# Design review: a minibinder for ADP-ribose pyrophosphatase from Alphaproteobacteria

Target sequence: MSTKCNIIKKKKIHDGFFKLHELTFTHQKHNGKWSSEIKREIFSGAHVATVIPYDPINKKILLLEQFRSGLLHRKDDPVIIEIVAGIIDEGELPEDAAQRECIEETGCSVKKLKKILSYYPAPGSSESFYHLFLAEVESFKGKRIVGQKDENEDILVGSYGIDEVRNLMKRKKIINGVTLIALQWFFLEYYKN

Starting binder: VTEADLEFLARMIARVQRKLKRSDEDGSLNGYERAFKERRLRKLKSIFPRFLPKYLRQERERQ

All structures and binding effects here are model predictions, and experiments might show otherwise.

## Helix 1 near the target's D89–E90 loop

The first mutant, K19I, replaces a binder lysine that forms a salt bridge with target E90. The predicted interaction benefits, and this becomes the working design. I19 only grazes target D89 and E90, so the contacts do not explain the gain.

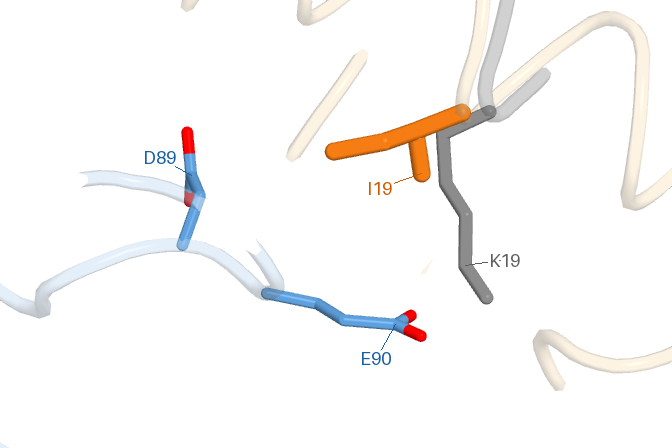
K19I beside target D89 and E90, with the old side chain gray, the new one orange and target residues blue. These views use one predicted model apiece and draw its polar contacts as dashes; a bond that most other predictions lack is treated as absent in the text.

R22K shortens an arginine that brushes target E90. The binder likely ranks alongside the working design, which stays unchanged. K22 makes no lasting contact, suggesting that the original one matters little.

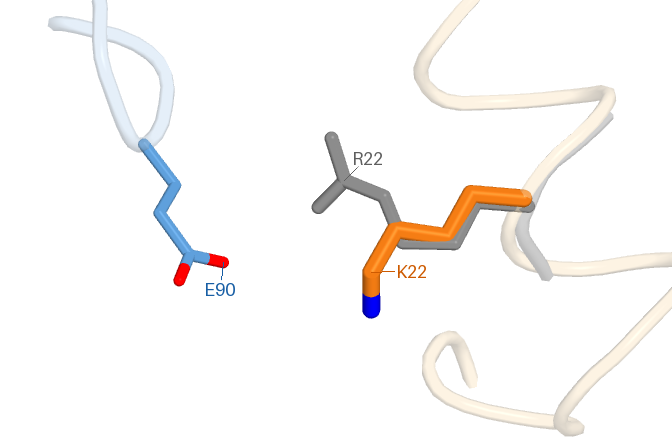
R22K near target E90.

R22K/K45Q/P49A combines that replacement with two at helix 2 positions that have no stable target contact. This makes for a better predicted binder, and all three are kept. None of the new residues engages the target, but binder F51 now rests against target I103, while binder N30 loses its hydrogen bond to target D15. Since R22K alone is neutral, the other replacements probably matter; removing a proline may steady the helix.

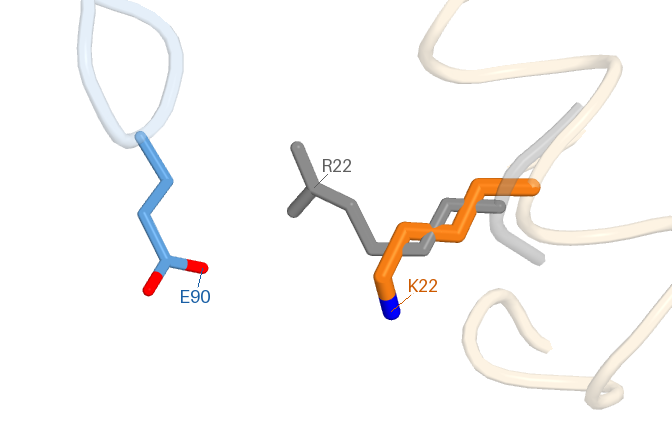
R22K near target E90.

## Helix 2 and its neighbors

I19H/R40G/S46N alters a light contact with target D89, the central arginine, and a hydrogen bond to target Q148. Binder R40 bonds to the backbone of target I87, pairs with D89 and E101, and lies against R100. The modelled interaction suffers badly. G40 retains none of this, and H19 and N46 make only glancing contacts. Losing the arginine is the likeliest cause, though glycine may also loosen the helix.

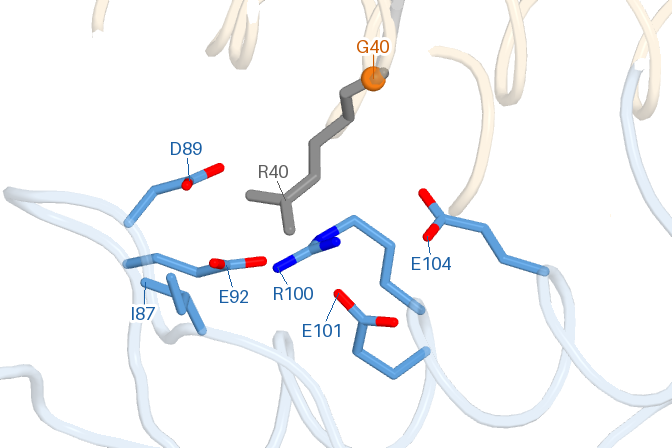
R40G among target I87, D89, R100, E101 and E104.

L56E adds a charge where the leucine has no persistent target contact. The binder likely ranks level with the working design, and L56 stays. E56 is also clear of the target, which probably explains the tolerance.

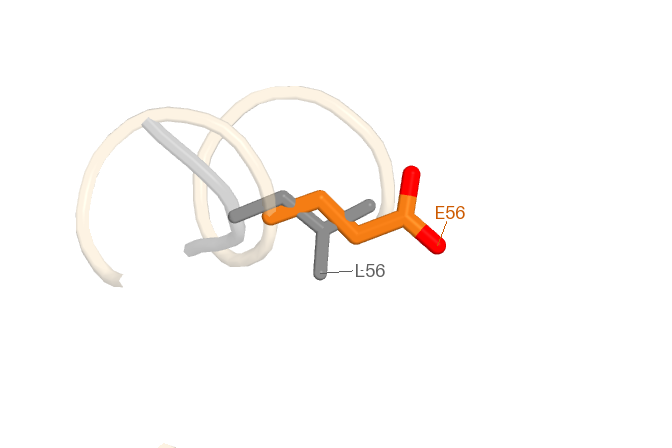
L56E, with no target residue close enough to draw.

## The face against the target's D96–E104 helix

L9W/M12D/L44H replaces hydrophobic residues lying against the target helix: L9 at I103, M12 at D96 and R100, and L44 at R100 and E104. This makes for a far worse predicted binder. W9 reaches target R100 and I103, and H44 hydrogen-bonds to E104, but D12 sits near the like-charged E92. Binder F8 and I47 also leave target I103. Repulsion and disturbed packing plausibly share the blame.

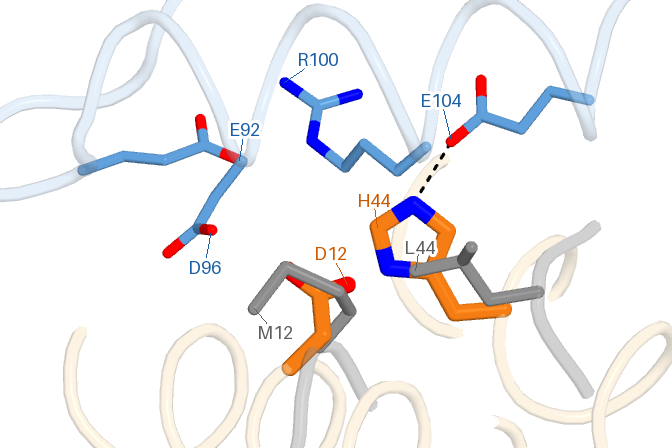
M12D and L44H with target E92, D96, R100 and E104.

In F8W/R42E/L44Y, the original F8 nestles against target D96, Q99, R100 and I103, R42 pairs with target E151, and L44 meets target R100 and E104. The predicted interaction suffers severely. No reliable bound arrangement emerges, so new contacts cannot be read. The larger rings may crowd the target helix, and E42 could repel target E151.

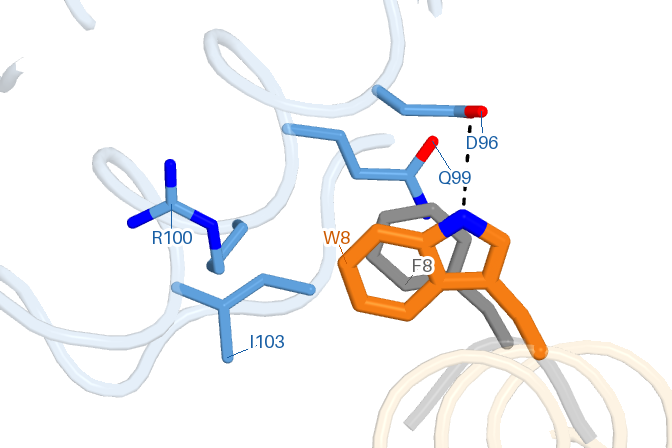
F8W at target D96, Q99, R100 and I103.

R15L/S23A/P53A removes an arginine that lies along target D89 and E92 and forms a salt bridge with D89, plus two residues without stable contacts. The binder likely ranks above the working design and takes its place. L15 settles against target G91 and E92, and binder R11 gains a salt bridge to target D96, although binder I47 leaves target I103. Leucine may fit this loop better, and the alanines may favor helix formation, but their contributions cannot be separated.

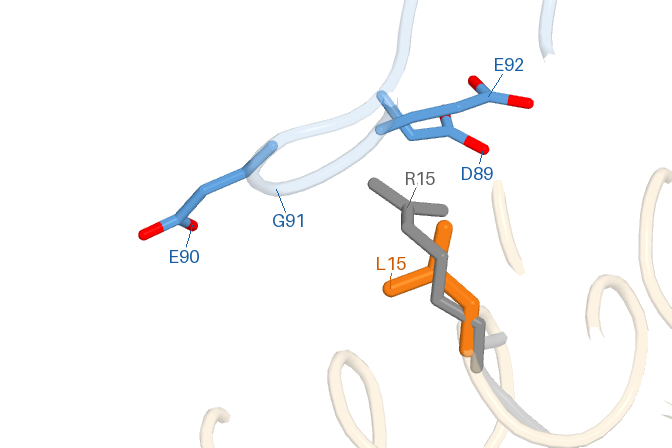
R15L beside target D89, E90, G91 and E92.

V1A/F8G/I19F changes a valine skimming target S109, the phenylalanine on the target helix, and an isoleucine now resting on target D89. The result is a much worse predicted binder. A1 and G8 lack lasting contacts, and F19 meets target E90. Binder L9 loses target I103, while binder R11 and M12 lose target D96, suggesting that the F8 ring helps seat its neighbors.

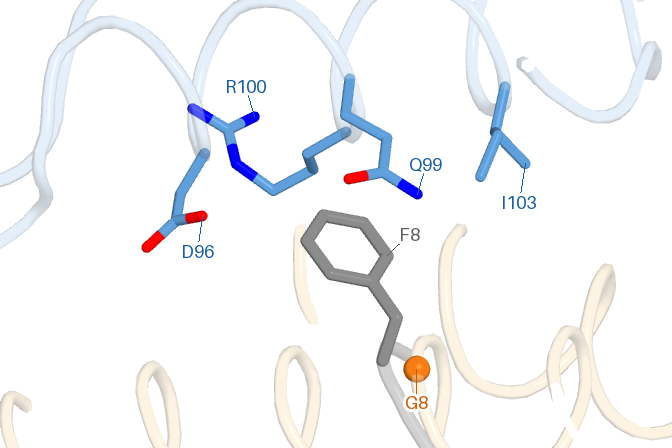
F8G at target D96, Q99, R100 and I103.

F8M/R39K/R40K replaces that ring, an arginine against target E151, and the central arginine, which now also pairs with target E104. The computed interaction suffers greatly. M8 touches only target Q99 and R100, while K39 stays on E151 and bonds to its backbone. K40 keeps the salt bridge to target D89 but loses I87, E101 and E104. Lysine probably cannot span as many partners as arginine's broad guanidinium group, though F8M may also contribute.

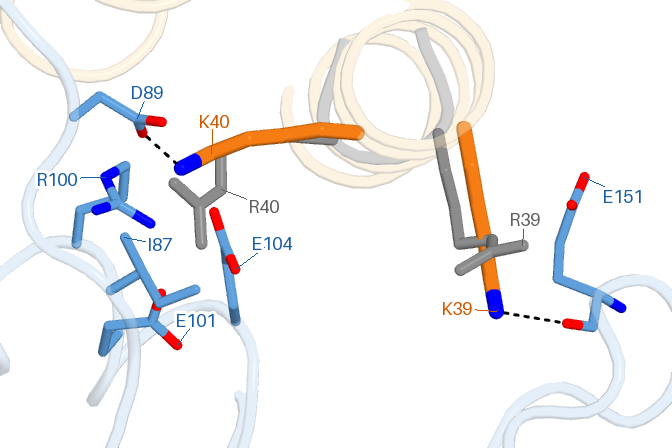
R40K and R39K with target I87, D89, R100, E101, E104 and E151.

## Around the target's K19, D89 and R100

F8A/E33W/K37E removes the ring along with binder E33's salt bridge to target K19 and binder K37's to target D89. The binder likely ranks far below the working design. The complex has no dependable predicted arrangement, so any explanation is tentative: alanine leaves a gap, tryptophan cannot form a salt bridge, and glutamate could repel target D89.

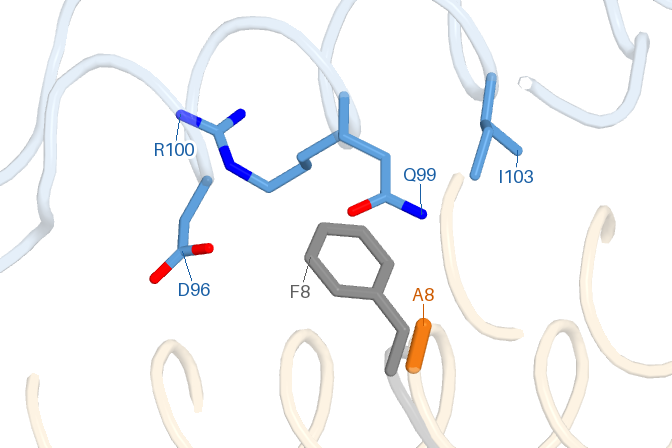
F8A at target D96, Q99, R100 and I103.

L15Y/I19V/R42K changes the leucine at target G91 and E92, the isoleucine at target D89, and the arginine paired with target E151. This makes for a far worse binder in the predictions. Y15 hydrogen-bonds to the backbone of target E90, V19 loses steady contact, and K42 turns to target Q148 and D150. The new polar contacts apparently fail to offset looser packing along the loop, though no single replacement is isolated.

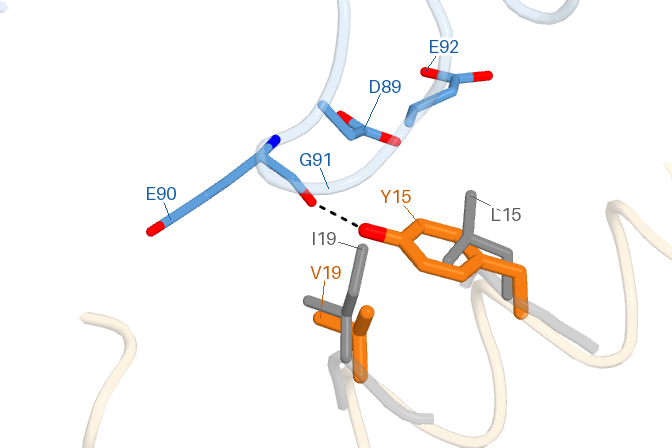
L15Y and I19V beside target D89, E90, G91 and E92.

L15G/V16F/R40Q replaces the same leucine, a valine just reaching target D89, and the central arginine. The predicted interaction suffers heavily. F16 lies against target D89 and R100, but G15 has no stable partner, and Q40 only brushes target D89, R100 and E101. Neutral glutamine cannot supply the salt bridges, which likely accounts for part of the loss.

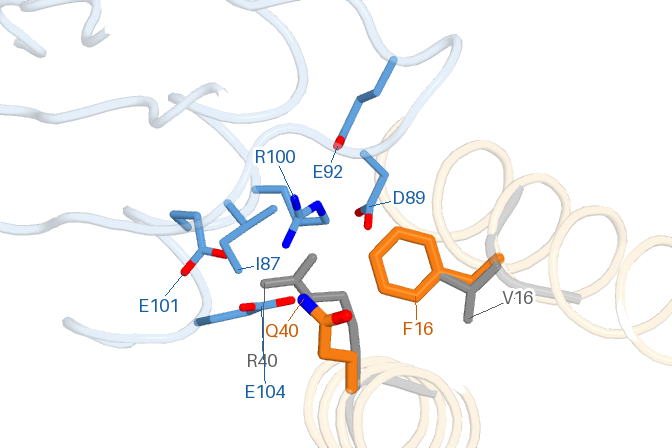
R40Q and V16F among target I87, D89, E92, R100, E101 and E104.

## Binder positions 8 and 40

F8Q/I47V/F51V alters the ring at position 8, an isoleucine against target E104, and a phenylalanine against target I103. The binder likely ranks far beneath the working design. Q8 bonds to the backbone of target D96 and still meets R100, V47 retains E104, and V51 hardly reaches I103. Reduced hydrophobic coverage is a plausible cause, despite new backbone hydrogen bonds from binder V1.

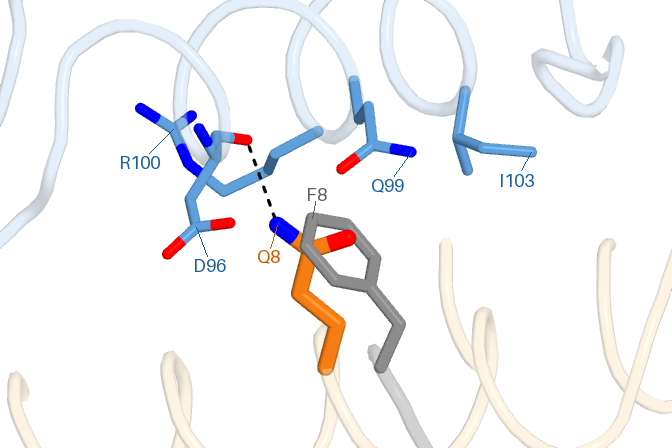
F8Q at target D96, Q99, R100 and I103.

F8Y adds just a hydroxyl to the ring sitting among target D96, Q99, R100 and I103. It makes for a far worse predicted binder. Y8 keeps all those neighbors and adds hydrogen bonds to the backbone of D96 and R100, so the contacts do not explain the drop. Perhaps burying the hydroxyl costs more than those bonds repay.

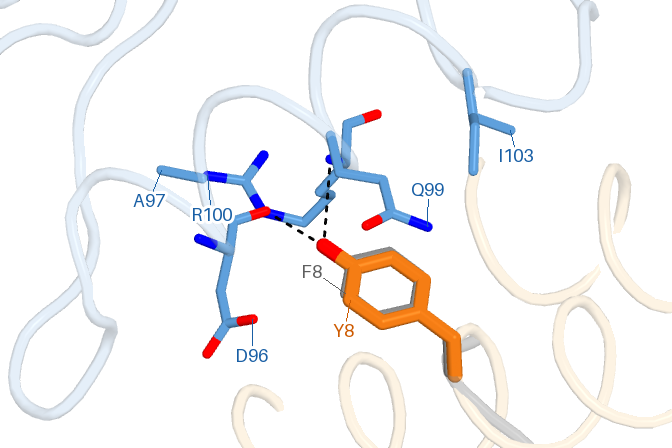
F8Y with target D96, A97, Q99, R100 and I103.

R40L puts a hydrophobic residue in place of the arginine that links target I87, D89, R100, E101 and E104. The modelled interaction suffers sharply. L40 makes only faint contacts, binder F36 loses target I87, and binder R42 loses target E151. This lone replacement supports the inference that the acidic cluster needs a long, positive partner.

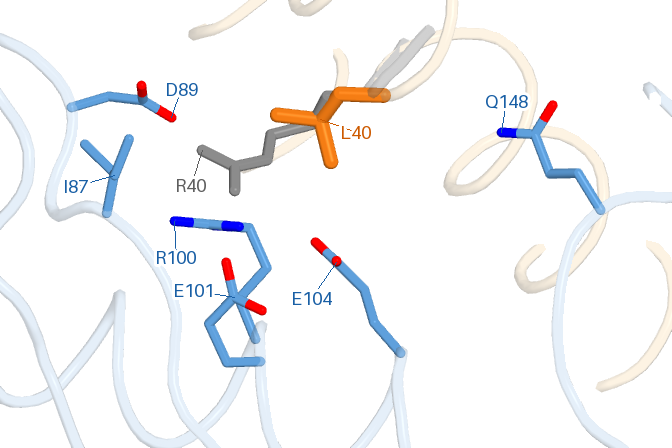
R40L among target I87, D89, R100, E101, E104 and Q148.

## What this target wants

The best design carries R15L/K19I/R22K/S23A/K45Q/P49A/P53A. It is predicted to bind far better than the start, with a confidently modelled interface.

Final binder: VTEADLEFLARMIALVQRILKKADEDGSLNGYERAFKERRLRKLQSIFARFLAKYLRQERERQ

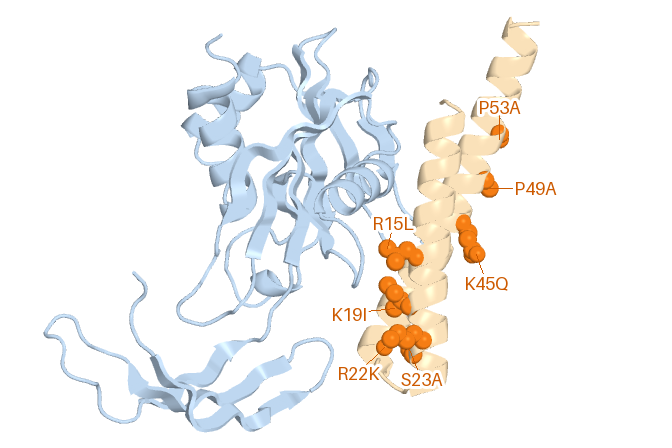
The final complex, with the target pale blue, the binder pale orange and side chains that differ from the start as orange spheres.

The predictions favor phenylalanine at binder position 8, against the target's D96–I103 stretch, and arginine at 40, among target D89, E101 and E104. Every mutant altering either fares far worse, and single replacements confirm that sensitivity at both.

Around them, the favored design keeps hydrophobic L9, M12, L44, I47 and F51 on the target helix, and L15 and I19 on the adjacent loop. Binder Y32 and F36 cover target F17, though neither is varied. Binder R11, E33, K37, R42, K43 and K54 supply complementary charges. Removing the helix 2 prolines accompanies predicted gains, always alongside other replacements.

The predictions argue against acidic residues facing the target's acidic patches, glycine at helical contact positions, and trading close hydrophobic packing for extra hydrogen bonds.